# Fitting a minibinder to a MarR-family regulator from Odoribacter

A phenylalanine in a loop was the most distinctive residue of this site, offering an aromatic ring amid many polar and positively charged side chains. It belonged to the target, a MarR-family transcriptional regulator from Odoribacter, which was paired with an 87-residue minibinder. Every structure here was modeled, and every statement about binding is a prediction from those models rather than a measurement.

Target sequence: MQNQIDTLRQLNYELIKNLGLFRQRAGLSFGQRHTLYHINAHQGLSIQELAELLQVDHSTMSRNVKKLMQADLVETFQDDADKRRKMIALSAVGRQVLDEATESINLTISNALQSLDEDEIENVITNLRKYSKALEGVR

Starting binder sequence: EELTPRQQELAEQLGEKLLNGFDSAEEVVEEVRERTGNEEKTEKAKRLLKNMTIEEIAIAMFFAPQTGNFELIKLLLKVFYGEEAVQ

Co-folded model of the target and the binder:
Amino acid sequence: MQNQIDTLRQLNYELIKNLGLFRQRAGLSFGQRHTLYHINAHQGLSIQELAELLQVDHSTMSRNVKKLMQADLVETFQDDADKRRKMIALSAVGRQVLDEATESINLTISNALQSLDEDEIENVITNLRKYSKALEGVR
Amino acid sequence: EELTPRQQELAEQLGEKLLNGFDSAEEVVEEVRERTGNEEKTEKAKRLLKNMTIEEIAIAMFFAPQTGNFELIKLLLKVFYGEEAVQ
């Protein structure tokens, strides 16, 4: 039992590292990708709402949004109900870069799967789904 | 040396906040300077974070037994959560 637990702890680490889950992709940090993802999904979020959603303080989010604006990845507009509120949306470039970052992750997975046959791929999916569900159940 | 279970829990929470809020180790060092106003702690953070990416910092926070970055983790816990976090 303890040897299996140690093996799984090591595999969890290796999976995250080898997948590059938190790696910069398409020139975007993880935090930038996470921010753009939520702006895209919610359209019309304020800096305050983004800060709360991402669990960072307002000054940090404001600085990060400014960086994204300077890179032409996001645009601001005024809230019709309150002209003092700045709302944030993806620019066309921001949408393209977010899509490229997503495709980078997909390519990593696709390349890894090339060394596996269909039965092996199904075994990976089946067993990872079971492991993920077991972990969710004790959370 | 090693983290207590409570310190590991806090390290994971902080790792997520760092990933979401910072784009580089240099930004984390600047946050240390702003929060502490302490040159000695800031220089220690610079040394411990040298050549690390924000990804590597987060992995260190999430996977301390595998990475062994306990001095870094304890420094960051003190800076972000206070001295009580590392007692």

That ring, target Phe22, lay against binder Leu19, Glu55 and Phe62. The end of the binder's first helix met target Phe30, Gly31 and His34, while its fourth helix and the following loop reached target Tyr13 and Arg9. Each design was made from the best design so far and compared with it.

## 1. K17R/E27Y

Binder Lys17, in helix 1, only grazed target Gln55 and Val56, while Glu27, in helix 2, formed a salt bridge with target Lys67. The K17R/E27Y variant was predicted to bind far more weakly than the starting design.

It had no reliable bound model and was dropped. Arginine kept the charge at position 17, whereas tyrosine removed the charge facing Lys67, making the lost bridge the likelier cause.

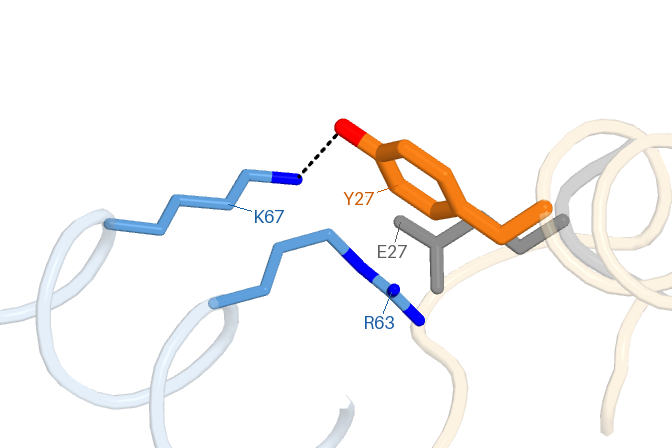
E27Y near target Arg63 and Lys67, with the old side chain in gray, the new one in orange and target residues in blue. Throughout, dashed lines are the polar contacts of just the one model drawn; a bond that most other predictions lack is treated as absent in the text.

## 2. N20D/F63W

Binder Asn20, in helix 1, hydrogen-bonded to target His34 and the backbone of Leu54, and also rested against that leucine. Binder Phe63, in a loop, covered target Asn12, Tyr13 and Ile16. The predicted consequence of N20D/F63W was greatly weakened binding, so the starting design stayed.

The variant could not be placed with confidence. An aspartate side chain cannot ordinarily donate a hydrogen bond to a backbone carbonyl, and tryptophan needs more room than phenylalanine; either could have been responsible.

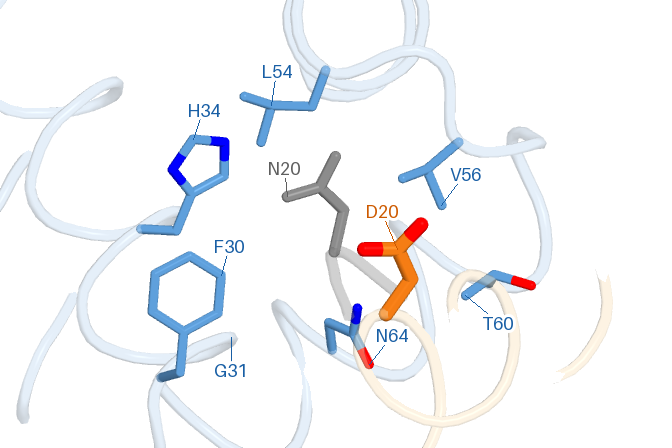
N20D among target residues including His34, Leu54 and Val56.

## 3. P65I/F70P

Binder Pro65, in the loop after helix 4, brushed target Arg9, and binder Phe70, in helix 5, made no lasting contact. With P65I/F70P, modeled binding deteriorated relative to the starting design, which was kept.

No dependable pose emerged, and the sparse original contacts did not explain the loss. Proline restricts the backbone and lacks an amide hydrogen, so removing one from a loop and adding one to a helix may have disturbed the binder's own shape.

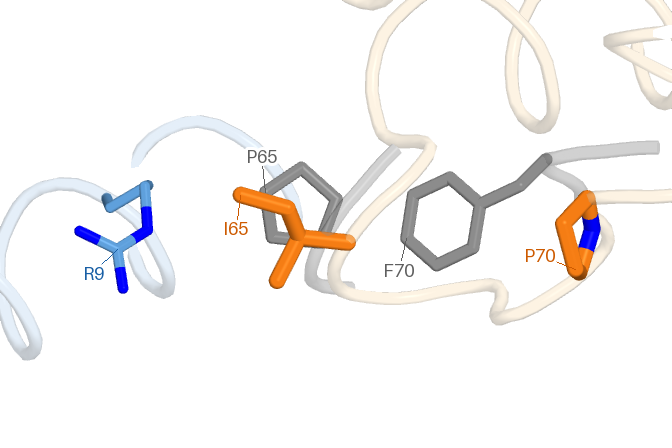
P65I and F70P, shown with target Arg9.

## 4. P65R/Q66E

Beside binder Pro65 and its light contact with target Arg9, Gln66 hydrogen-bonded to that arginine's backbone and leaned on target Tyr13. The P65R/Q66E variant was expected to bind more strongly than the starting design, and both substitutions were carried forward.

Glu66 formed a salt bridge with Arg9 while staying against Tyr13. Arg65 also lay along Arg9, although this brought two positive charges together. Glutamate has nearly the shape of glutamine, so it plausibly added attraction without disturbing the fit and offset that repulsion. The separate contributions remained unknown.

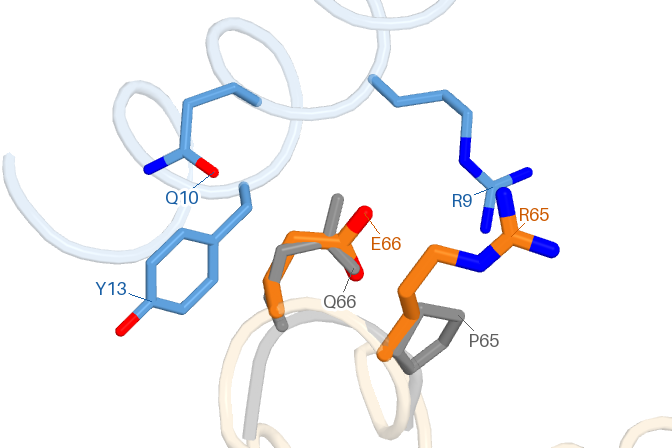
Q66E and P65R beside target Arg9, Gln10 and Tyr13.

## 5. K17R/I59L

Binder Lys17 still skimmed target Gln55 and Val56, and binder Ile59, in helix 4, sat against target Tyr13. The computed consequence of K17R/I59L was greatly strengthened binding, and this became the best design so far.

Arg17 remained peripheral, but Leu59 reached target Lys17 and Phe22 as well as Tyr13. Binder Glu66 also gained packing against target Arg9. Leucine branches one carbon farther from the backbone than isoleucine and suits helices better, which may have let it fill this patch. The contacts pointed to Leu59, though neither substitution was tested alone.

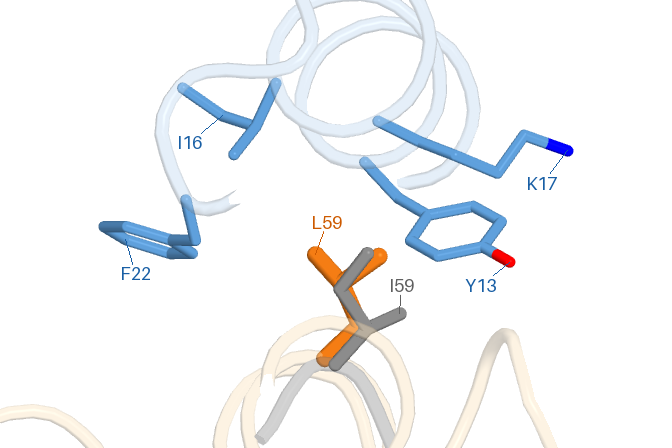
I59L among target Tyr13, Ile16, Lys17 and Phe22.

## 6. F63M/E66S

Binder Phe63 lay over target Asn12, Tyr13 and Ile16. Binder Glu66 paired its charge with target Arg9 and pressed against Arg9, Gln10 and Tyr13. For F63M/E66S, predicted binding deteriorated sharply relative to the best design so far, and the pair was discarded.

There was no trustworthy pose to inspect. A flexible methionine replaced a flat ring, and serine had neither the reach nor the charge of glutamate, so both may have loosened the hold on the same target helix.

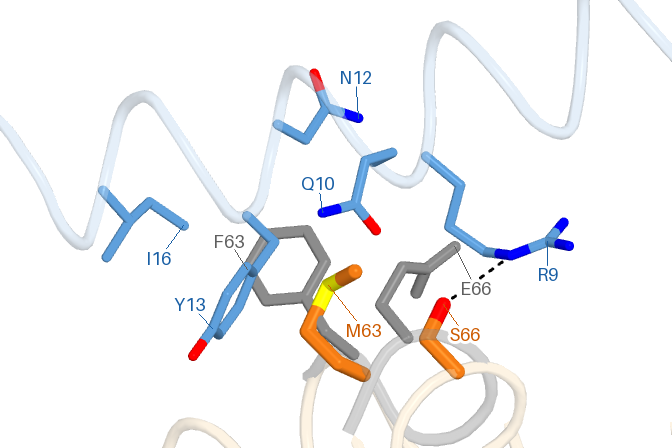
F63M and E66S with target Arg9, Gln10, Asn12, Tyr13 and Ile16.

## 7. E27D/L59F

Binder Glu27 bridged to target Lys67, and binder Leu59 nestled among target Tyr13, Lys17 and Phe22. The E27D/L59F variant was predicted to bind much more weakly than the best design so far and was not kept.

Its placement was uncertain. Both substitutions preserved broad chemical character but altered size: aspartate may have fallen short of the lysine, and phenylalanine may have crowded a space that fitted leucine.

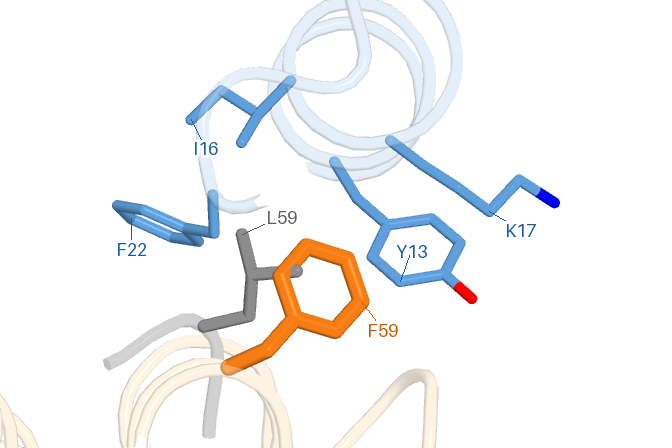
L59F with target Tyr13, Ile16, Lys17 and Phe22.

## 8. N20S/E66D

Binder Asn20 held its hydrogen bonds to target His34 and Leu54, while binder Glu66 engaged target Arg9, Gln10 and Tyr13. The modeled consequence of N20S/E66D was severely weakened binding, and neither substitution was retained.

No convincing complex was obtained. Each side chain became shorter, and because polar contacts depend on distance and direction, either might have failed to reach its partner.

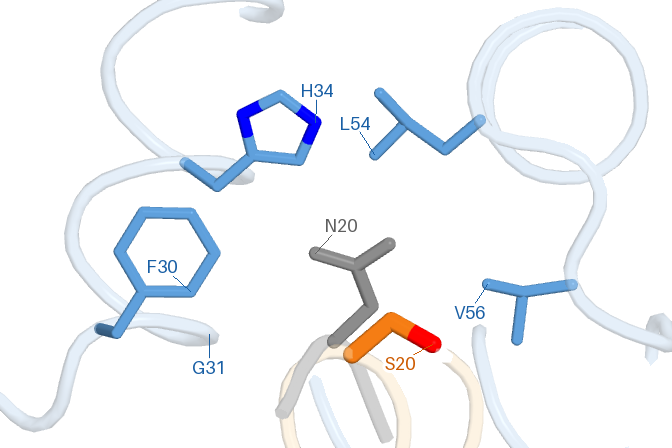
N20S near target Phe30, Gly31, His34, Leu54 and Val56.

## 9. E16P/E66Q

Binder Glu16, in helix 1, scarcely met target Gln55, and binder Glu66 supplied the salt bridge to target Arg9. With E16P/E66Q, predicted binding fell far below that of the best design so far, which stayed in place.

Pro16 settled against Gln55, and binder Asn20 gained a backbone hydrogen bond to target Asn64. However, Gln66 only grazed Arg9, Leu59 lost target Lys17, and Phe63 lost target Asn12 and Ile16. The missing charge, a helix strained by proline, or both may have shifted the binder off this patch.

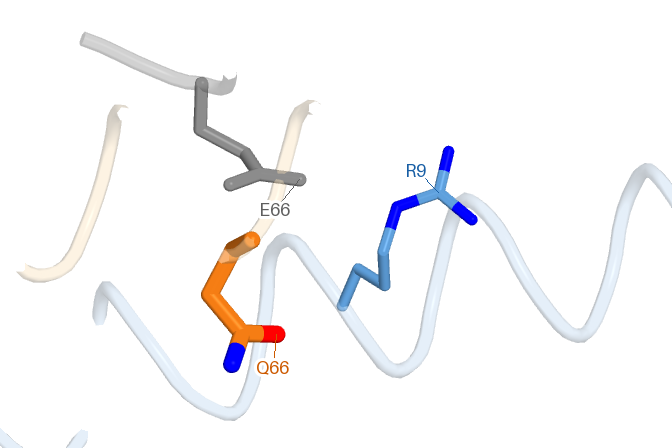
E66Q beside target Arg9, with the old binder laid onto the new pose.

## 10. E16Q/D23N

Binder Glu16 had only its marginal contact with target Gln55. Binder Asp23, in the loop after helix 1, packed against and hydrogen-bonded to target Ser29 and Gln32, and formed a salt bridge with Lys67. The E16Q/D23N variant was expected to bind on par with the best design so far and was not adopted.

Gln16 brushed target Phe30. Asn23 kept the packing and the Ser29 hydrogen bond but lost the Gln32 bond and the salt bridge. Its charge may have been dispensable because binder Glu27 still offered Lys67 a partner.

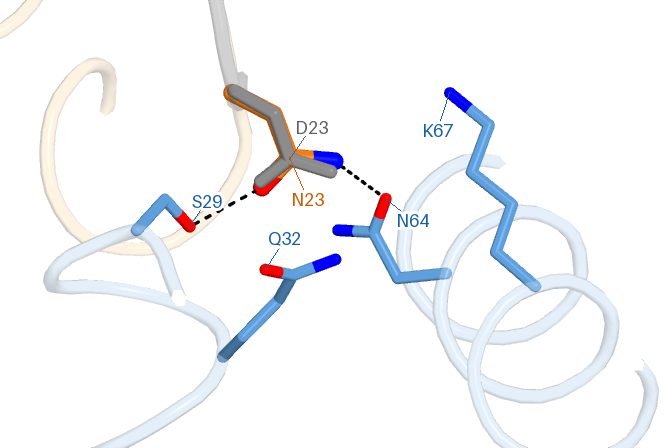
D23N with target Ser29, Gln32, Asn64 and Lys67.

## 11. E27Q/F62Y

Binder Glu27 paired with target Lys67, and binder Phe62, in helix 4, rested on target Phe22. The predicted consequence of E27Q/F62Y was much weaker binding, and the variant was set aside.

Without a reliable pose, the cause could only be inferred. Glutamine removed the charge, while tyrosine added a hydroxyl to a nonpolar contact. Every replacement of Glu27 had fared badly, but always alongside another substitution.

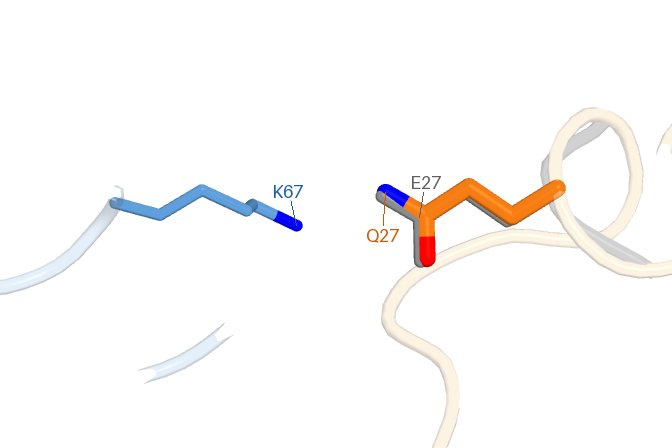
E27Q near target Lys67, with the variant laid onto the earlier design's pose.

## 12. F22Y/F62W

The binder's own Phe22, in a loop, lightly touched target Arg63, whereas binder Phe62 met the target's Phe22. For F22Y/F62W, computed binding deteriorated greatly relative to the best design so far, so neither was kept.

The bound arrangement was unresolved. Both enlargements of Phe62 had now accompanied large losses, suggesting limited room there, although the new hydroxyl at binder position 22 could also have contributed.

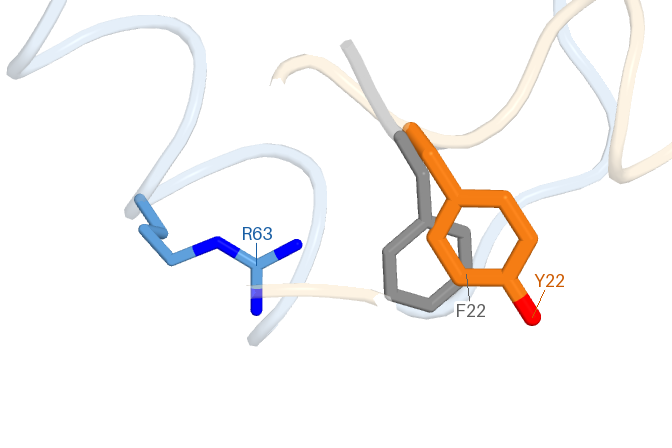
Binder F22Y near target Arg63, with the variant laid onto the earlier design's pose.

## 13. E16M/A58G

Binder Glu16 skimmed target Gln55, and binder Ala58, in helix 4, just reached target Phe22. The E16M/A58G variant was predicted to bind more strongly than the best design so far, and both substitutions were carried forward.

Met16 lay against target Phe30, Gly58 stayed marginal, and binder Phe22 gained packing against target Thr60. Methionine's flexible, sulfur-containing side chain suits aromatic rings, making the Phe30 contact a plausible source of the gain. A small adjustment allowed by glycine could not be excluded.

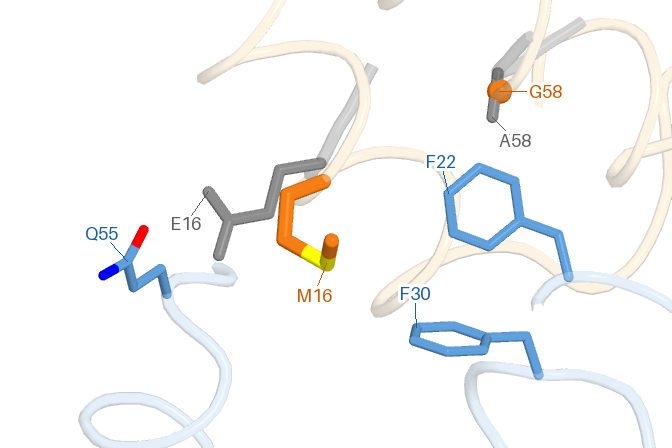
E16M and A58G with target Phe22, Phe30 and Gln55.

## 14. Q8E/G21A

Binder Gln8, in helix 1, had no persistent target contact. Gly21, at the end of that helix, hydrogen-bonded through its backbone to target Asn64. The modeled consequence of Q8E/G21A was greatly weakened binding, and the pair was dropped.

The variant could not be positioned reliably. One substitution added a charge away from the interface and the other a methyl group within it, but the earlier contacts did not explain so large a loss.

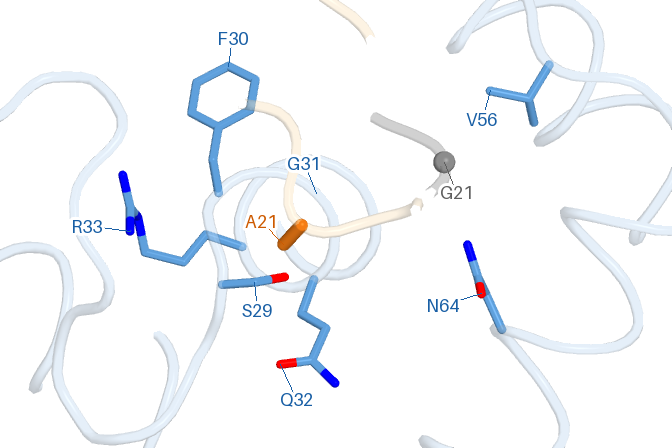
G21A near target residues including Gly31, Val56 and Asn64, with the variant laid onto the earlier design's pose.

## 15. S24T/K44E

Neither binder Ser24, in a loop, nor Lys44, in helix 3, touched the target consistently. With S24T/K44E, predicted binding remained about the same, and the best design so far was retained.

Thr24 and Glu44 likewise made no steady contact, which probably explained why even a charge reversal mattered little.

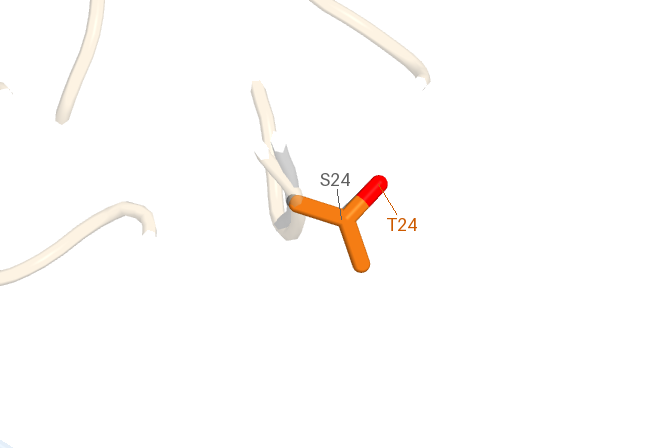
S24T, with no target residue close enough to be drawn.

## 16. G21A/K46R

Binder Gly21 made its backbone hydrogen bond to target Asn64, while binder Lys46, in helix 3, had no regular partner on the target. The G21A/K46R variant was expected to bind about as well as the best design so far and did not replace it.

Ala21 kept the hydrogen bond and met target Val56, but binder Phe22 lost target Thr60, perhaps an even trade. Arg46 stayed out of contact. Alanine could therefore fit here, suggesting that the loss in design 14 arose from Q8E or from the combination.

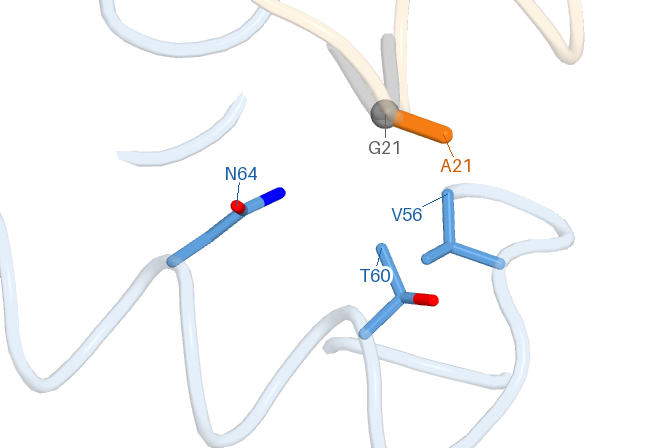
G21A with target Val56, Thr60 and Asn64.

## The overall best design

Design 13 was the best overall, carrying E16M/K17R/A58G/I59L/P65R/Q66E. Its interface was modeled with confidence, and it was predicted to bind far more strongly than the starting design.

Final binder sequence: EELTPRQQELAEQLGMRLLNGFDSAEEVVEEVRERTGNEEKTEKAKRLLKNMTIEEIGLAMFFARETGNFELIKLLLKVFYGEEAVQ

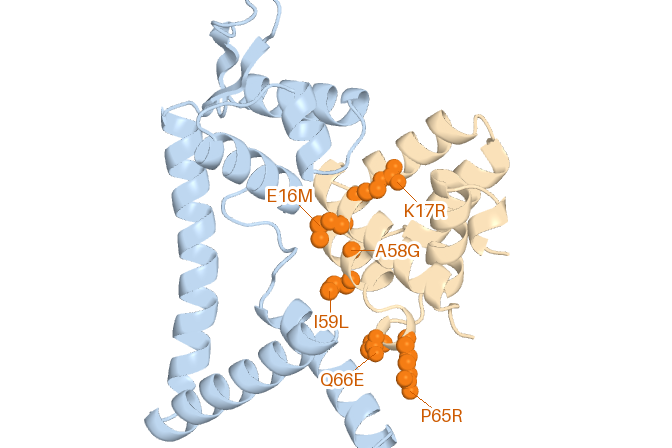
The whole final complex, with the target in pale blue, the binder in pale orange and side chains that differ from the start as orange spheres.

## What this target wanted from a binder

The predictions favored closely sized nonpolar side chains over the target's aromatic residues: binder Leu59 against target Tyr13 and Phe22, Phe62 on target Phe22, Phe63 on target Tyr13 and Ile16, and Met16 and Leu19 on target Phe30. Around these, they favored binder Asn20 for hydrogen bonds to target His34 and Leu54, and glutamates at binder positions 27 and 66 to reach target Lys67 and Arg9. Binder Arg65 also paired with target Asp6 in the final model.

The predictions tolerated a neutral amide at binder position 23 and, in one pairing, alanine at 21. They disfavored designs with larger aromatic side chains at 59, 62 or 63, methionine at 63, a replaced Asn20, shortened or neutralized glutamates at 27 or 66, or proline introduced into a helix. Because substitutions always came in pairs, each preference for a single position remained an inference.